Student: What is the target, and where does the binder sit?

Tutor: It is a DUF1488 domain-containing protein from Stenotrophomonas. The site spans a helix, neighbouring strands and loops, with a hydrophobic centre and a charged rim. Every structure and effect on binding here is computed, not measured.

Student: The target sequence is: MSEEWIIQIQGYIRRGDARIAAEVCVSTPESVAGETEYRCRVRLSPFWGREVEIAGMDSQQAEKLATDFAKSIIGDELLEDEAGQRIQW

The starting design, an 89-residue minibinder, is: MSEEDEKLFEELIDAVAKFLEASPKDREKYAKKAEKKIEELIKVTTSKELKRKLIIIKYLLYSANYLKNNSGSKEQLKEFIEEFKAELQ

In silico complex, binder last:
Amino acid sequence: MSEEWIIQIQGYIRRGDARIAAEVCVSTPESVAGETEYRCRVRLSPFWGREVEIAGMDSQQAEKLATDFAKSIIGDELLEDEAGQRIQW
Amino acid sequence: MSEEDEKLFEELIDAVAKFLEASPKDREKYAKKAEKKIEELIKVTTSKELKRKLIIIKYLLYSANYLKNNSGSKEQLKEFIEEFKAELQ
Repeated sequence: MSEEWIIQIQGYIRRGDARIAAEVCVSTPESVAGETEYRCRVRLSPFWGREVEIAGMDSQQAEKLATDFAKSIIGDELLEDEAGQRIQW
Repeated sequence: MSEEDEKLFEELIDAVAKFLEASPKDREKYAKKAEKKIEELIKVTTSKELKRKLIIIKYLLYSANYLKNNSGSKEQLKEFIEEFKAELQ
């Protein structure tokens, strides 16, 4: 059961002959106390060095905006699993 | 980061700073100016690292300008811009 993440990918990107561990995670939308809108935490290692919070007017928009953000940051990078197969997400 | 990329990004940083400090009357004008600059810079920027920074600013600016409860998004945008300015020095 995915309790914290709606997207949780642990994989690799290829850099020359090396593989670098990569993480693409988008949290389940959460409402913050004192605010009416929802936020997703997004982790995109090694493409960005810390979490970014992406907000939306409701949980569905927050999820969509956060997912679109992650895809934009990754761009055309190819994520691979341990076996070297492309991870689709 | 090249010296030319630095200068172009500094111009965007100035536009975002004006957005963050603008009165409600002028805020939309500076948001649109920043949005236009982001799109122009993404087209000409060849650095993936700078392009990712532009994408981050794009999504935070959207939240800061269009969402009803945007204080958190403004704070993230301000922190990001301040950190990036420090990197350029």

How do they meet?

Tutor: Binder helix 3 lays Ile55, Ile56 and Tyr59 around target Phe69. The following loop touches target Glu37 and Met57, while helix 4 reaches target Trp48 and Arg50. Each candidate is built on, and compared with, the best design so far, the reference.

Student: What does p.Asn69Tyr + p.Glu83Asp do to the binder?

Tutor: It is predicted to leave binding about the same, so the reference stays. Binder Asp83, though shorter, keeps the salt bridge to target Arg50. In the loop, Tyr69 loses asparagine's contacts with target Glu35 and Glu37, perhaps offset by gains elsewhere at target Ala55 and Met57.

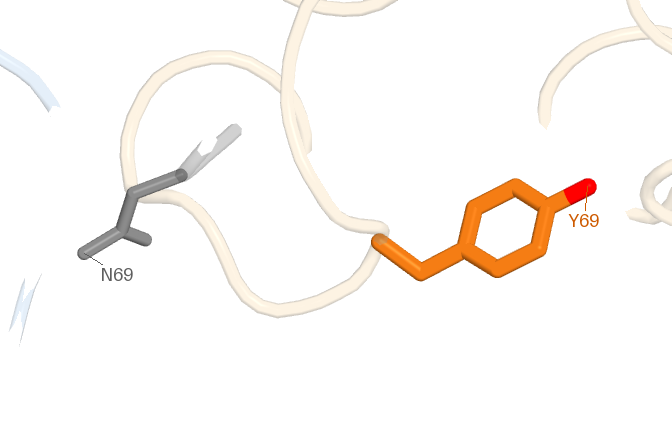
The change p.Asn69Tyr, with the old binder laid onto the new pose, shows the old side chain in gray and the new in orange, with no target residue (otherwise blue) near enough to draw. Throughout, dashed lines are the polar contacts of just the one model drawn; some don't hold up in repeat predictions, and the text doesn't count them.

Student: And p.Tyr59Ser + p.Tyr62Trp + p.Gln76Met?

Tutor: This is predicted to diminish binding greatly. In the reference, binder Tyr59 rests against target Ile54, Leu65, Asp68 and Phe69, while binder Tyr62 and Gln76 hydrogen-bond to target Gln61 and the Glu53 backbone, respectively. The candidate cannot be placed reliably, and no single change can be blamed.

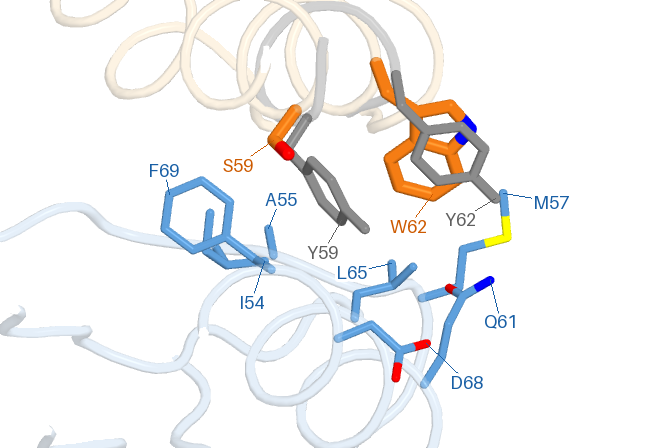
The changes p.Tyr62Trp + p.Tyr59Ser appear with target Ile54, Gln61, Leu65 and Phe69.

Student: What about p.Ser63Phe?

Tutor: Alone, it is predicted to diminish binding sharply. Binder Ser63, on helix 3, only grazes target Ala55. A phenyl ring may not fit there, though no dependable pose emerges to show it.

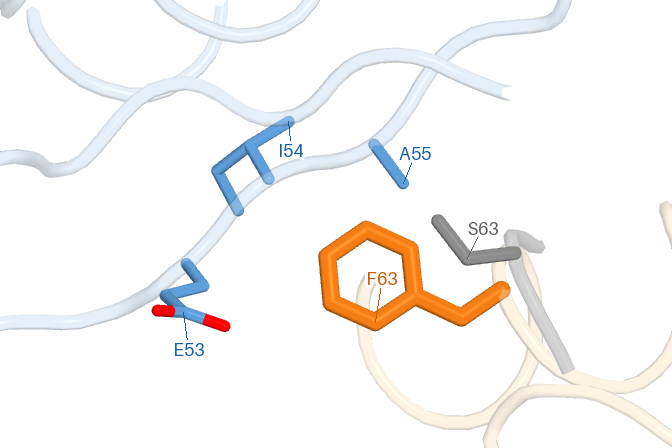
The p.Ser63Phe candidate is laid onto the earlier pose beside target Glu53, Ile54 and Ala55.

Student: How does p.Tyr59Val fare?

Tutor: Predicted binding is greatly diminished. Valine still touches target Ile54 and Phe69 but loses Leu65 and Asp68. Being hydrophobic is apparently not enough: the short, branched side chain cannot span the surface that tyrosine covers.

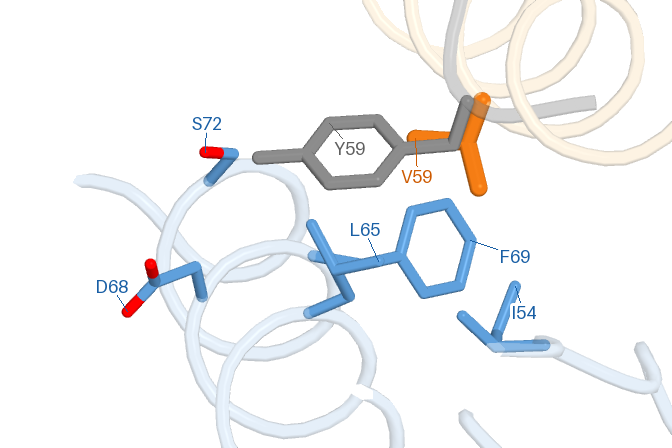
The change p.Tyr59Val is shown among target Ile54, Leu65, Asp68 and Phe69.

Student: And p.Tyr59Met + p.Gln76Lys?

Tutor: The pair is predicted to diminish binding severely, leaving no trustworthy pose. Flexible methionine replaces the ring lying against the target helix, and lysine replaces the amide bonded to the backbone of target Glu53. Either could matter.

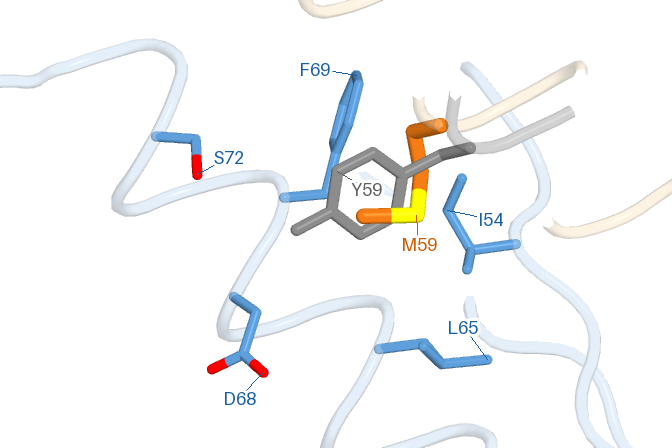
The change p.Tyr59Met appears with target Ile54, Leu65 and Phe69.

Student: What of p.Tyr59Met + p.Ser73Ile + p.Gln76Arg?

Tutor: These too are predicted to diminish binding greatly. The same ring and amide go, and binder Ser73, which just brushes target Arg39 and Ala55, becomes bulkier. Placement is too uncertain to read any new contacts.

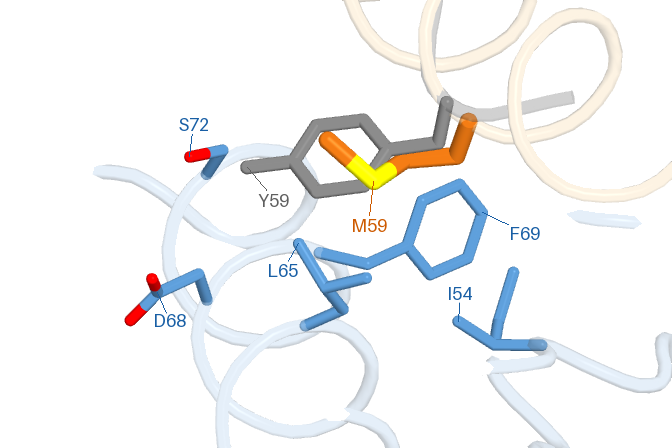
This candidate's p.Tyr59Met is drawn with target Leu65, Asp68 and Phe69.

Student: And p.Ile56Pro + p.Tyr59Gln?

Tutor: Binding is predicted to diminish steeply. Binder Pro56 keeps isoleucine's contacts with target Trp48 and Phe69, but proline lacks a backbone amide hydrogen and may strain helix 3. Binder Gln59, like valine, loses target Leu65 and Asp68.

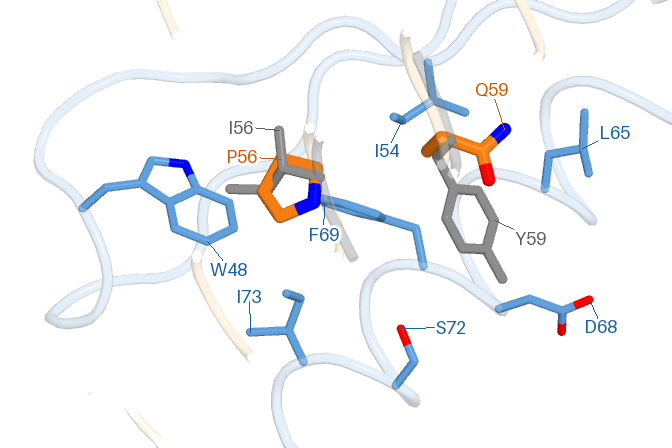
The changes p.Ile56Pro + p.Tyr59Gln are shown with target Trp48, Ile54, Leu65 and Phe69.

Student: What happens with p.Tyr59His + p.Leu60Phe + p.Asn69His?

Tutor: Together they are predicted to diminish binding greatly. Binder Phe60 now rests on target Val52, and binder His69 adds hydrogen bonds to target Glu37 and Arg39. However, the smaller ring of His59 misses target Leu65 and Asp68, which plausibly outweighs those gains.

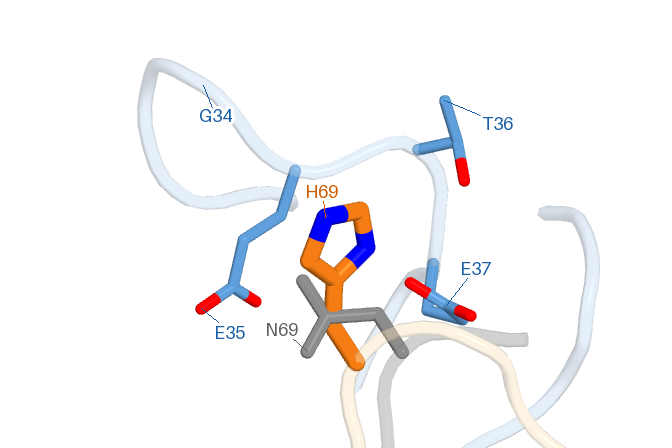
The change p.Asn69His appears beside target Glu35, Thr36 and Glu37.

Student: And p.Ile55Thr + p.Leu67Phe?

Tutor: That is predicted to diminish binding. Binder Ile55 touches target Phe69, Ser72 and Ile73, whereas the smaller, polar threonine keeps only Ile73. Binder Phe67 retains leucine's partners, but its loop neighbours lose backbone hydrogen bonds to target Glu37. Both losses may contribute.

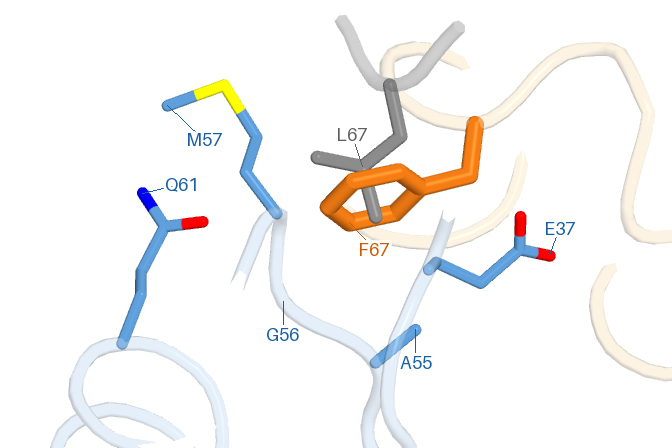
The change p.Leu67Phe is drawn with target Glu37, Ala55, Gly56 and Met57.

Student: How about p.Tyr59Trp + p.Leu67Ser?

Tutor: This candidate is predicted to diminish binding sharply. Tryptophan keeps tyrosine's contacts on the target helix but loses target Ile54, and binder Ile55 parts from target Phe69. Binder Ser67 trades leucine's packing for hydrogen bonds to target Glu37 and Arg39, possibly a poor exchange.

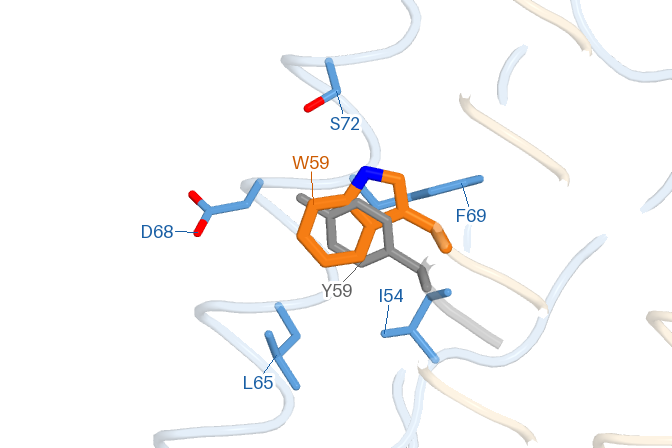
The change p.Tyr59Trp is shown among target Ile54, Leu65, Asp68 and Phe69.

Student: And p.Ser71Lys + p.Gly72Ser?

Tutor: The pair is predicted to boost binding and becomes the reference. Binder Gly72 only skims target Arg39, while serine's hydroxyl offers a polar handle, and the residue now hydrogen-bonds to target Glu53. Binder Ser63 also bonds to the backbone of target Ala55. Position 71 makes no lasting contact before or after, though an indirect contribution remains possible.

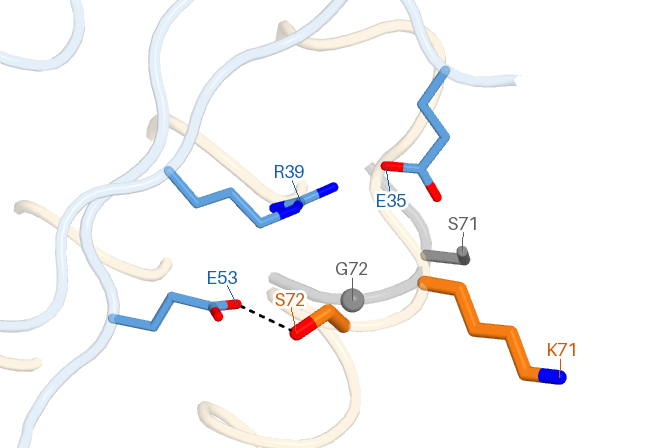
The changes p.Ser71Lys + p.Gly72Ser appear with target Glu35, Arg39 and Glu53.

Student: What about p.Lys53Gln + p.Tyr59Pro + p.Asn69Asp?

Tutor: Predicted binding diminishes greatly, with no reliable pose. In the reference, binder Lys53 leans on target Trp48, and binder Asn69 on target Glu35 and Glu37. Aspartate could repel those acids, while proline removes the central ring and may distort helix 3.

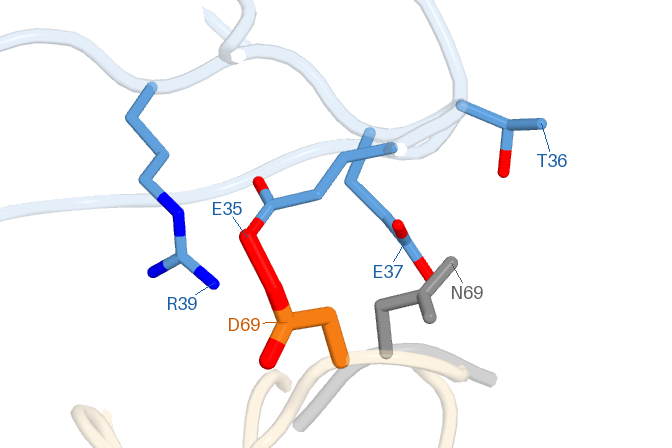
The change p.Asn69Asp is drawn with target Glu35, Glu37 and Arg39.

Student: And p.Tyr66Gln?

Tutor: It is predicted to boost binding and is carried forward. Binder Tyr66 has no stable partner, but glutamine lies against target Met57 and hydrogen-bonds to target Gln61. The slimmer, flexible amide may let helix 3 settle better: binder Tyr59 regains target Asp68, although the loop loses backbone bonds to target Glu37.

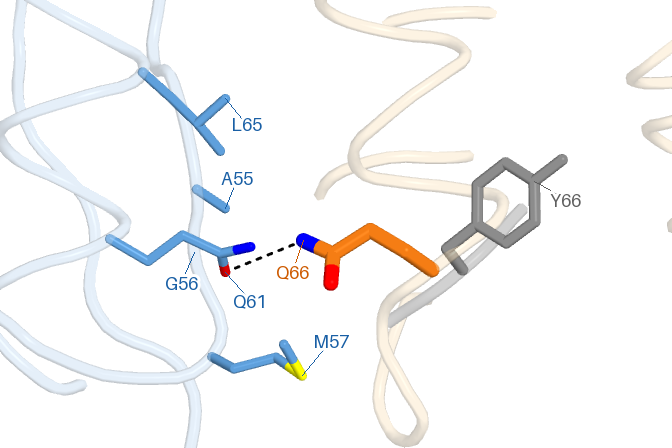
The change p.Tyr66Gln appears beside target Met57, Gln61 and Leu65.

Student: What does p.Arg52Ser + p.Leu67Phe + p.Asn69Gln do?

Tutor: It is predicted to diminish binding severely. Binder Arg52 packs against target Phe47 and Ile73, bonds to the latter's backbone and forms a salt bridge with target Glu77. Serine scarcely reaches Ile73. That seems the likeliest cause, though it is not isolated, since binder Phe67 keeps leucine's partners and position 69 stays marginal.

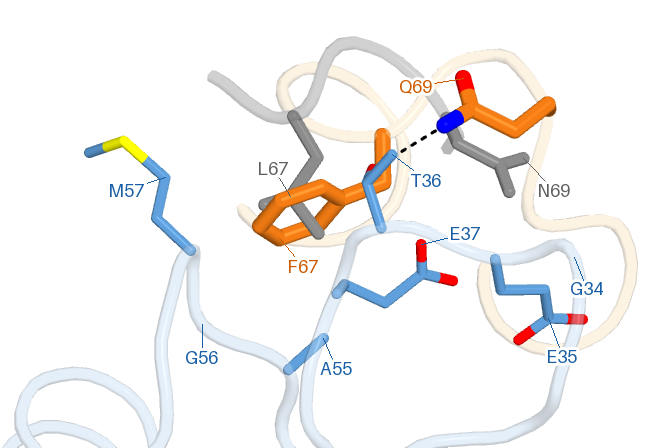
The changes p.Leu67Phe + p.Asn69Gln are shown with target Thr36, Glu37, Ala55 and Met57.

Student: And p.Ala15Leu + p.Tyr62Phe?

Tutor: Predicted binding is essentially unchanged, and neither is kept. Binder position 15, on helix 1, makes no steady contact either way. Phe62 rests on target Leu65 as tyrosine does, suggesting the hydroxyl is dispensable.

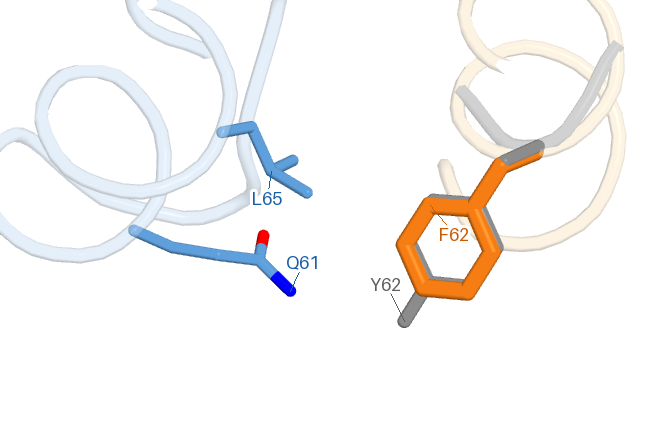
The change p.Tyr62Phe appears with target Gln61 and Leu65.

Student: How does p.Leu67Ser + p.Gln76Met fare?

Tutor: It is predicted to diminish binding. Serine gives up leucine's packing against target Ala55, Gly56 and Met57 for hydrogen bonds to target Thr36 and Glu37. Methionine still touches target Glu53 but cannot donate glutamine's hydrogen bond to its backbone.

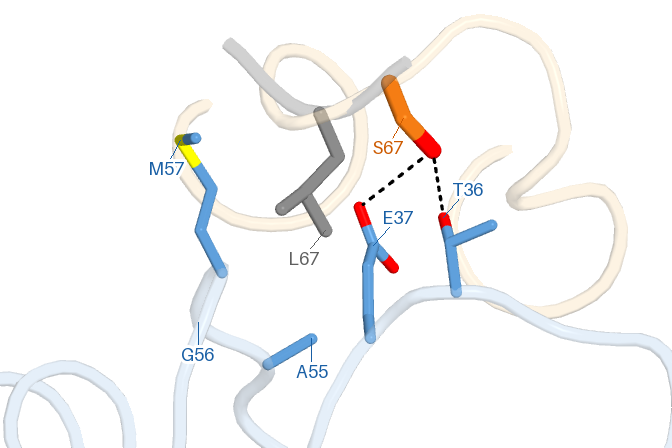
The change p.Leu67Ser is drawn with target Thr36, Glu37, Ala55 and Met57.

Student: And p.Lys53Gln + p.Asn70Ser + p.Leu88Asn?

Tutor: These are predicted to boost binding, and all enter the reference. Binder Ser70 hydrogen-bonds to target Glu37, which asparagine hardly reaches, and binder Ser72 and Ser73 gain bonds to target Glu37 and Arg39, respectively. Binder Gln53 stays on target Trp48, and position 88 still has no steady contact. The polar network may explain the gain, but no change is isolated.

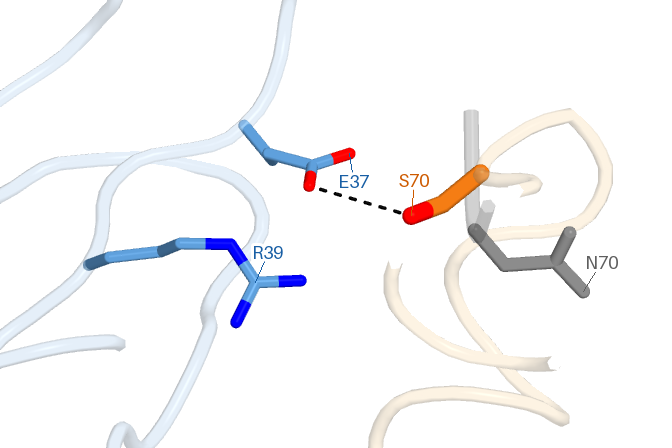
The change p.Asn70Ser appears beside target Glu37 and Arg39.

Student: What about p.Ser63Leu?

Tutor: That is predicted to diminish binding greatly. Leucine touches target Ile54 and Ala55 but loses serine's bond to the Ala55 backbone. Binder Arg52, Tyr59 and Gln66 also lose target Trp48, Leu65 and Met57, respectively, as though the extra bulk wedges helix 3 away.

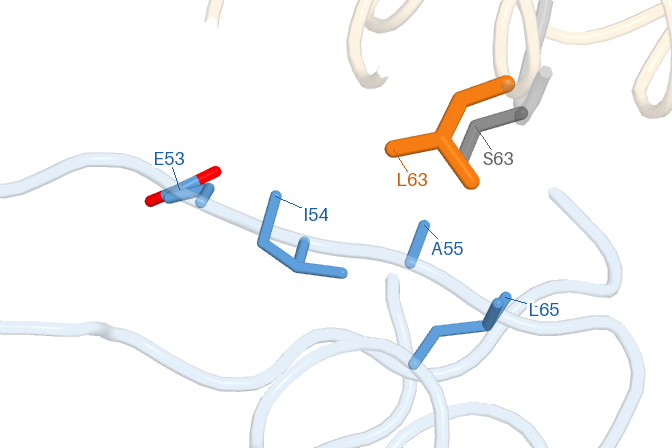
The change p.Ser63Leu is shown with target Ile54, Ala55 and Leu65.

Student: Which design is best overall?

Tutor: The one carrying p.Lys53Gln + p.Tyr66Gln + p.Asn70Ser + p.Ser71Lys + p.Gly72Ser + p.Leu88Asn. Together these are predicted to boost binding greatly over the start, with a confidently modelled interface.

Its sequence is: MSEEDEKLFEELIDAVAKFLEASPKDREKYAKKAEKKIEELIKVTTSKELKRQLIIIKYLLYSANQLKNSKSSKEQLKEFIEEFKAENQ

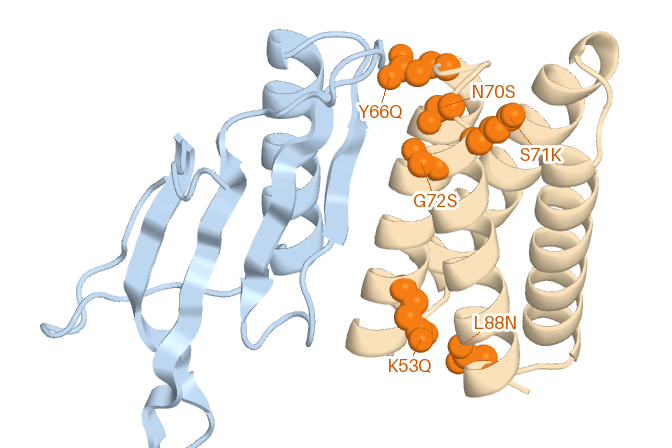
The whole final complex shows the target in pale blue, the binder in pale orange and side chains that differ from the start as orange spheres.

Student: So what does this target want from a binder?

Tutor: The predictions favor a helix with Tyr59 spanning target Leu65, Asp68 and Phe69, flanked by hydrophobic Ile55 and Ile56 and an aromatic ring at 62, with binder Arg52 reaching target Glu77. They favor a small serine at binder position 63, against the target strand, and glutamine at 66.

Beyond that helix, the favored binder keeps Leu67 on target Met57, Gln76 on the target Glu53 backbone, Phe80 on target Trp48 and an acid at 83 by target Arg50. Its serines at 70, 72 and 73 bond to the charged rim at target Glu37 and Arg39.

The predictions argue against bulk at binder position 63 and against replacing Tyr59, although only valine is tried there alone. Less certainly, since those changes come in combinations, they disfavor proline in helix 3 and small polar residues at binder positions 52, 55 and 67.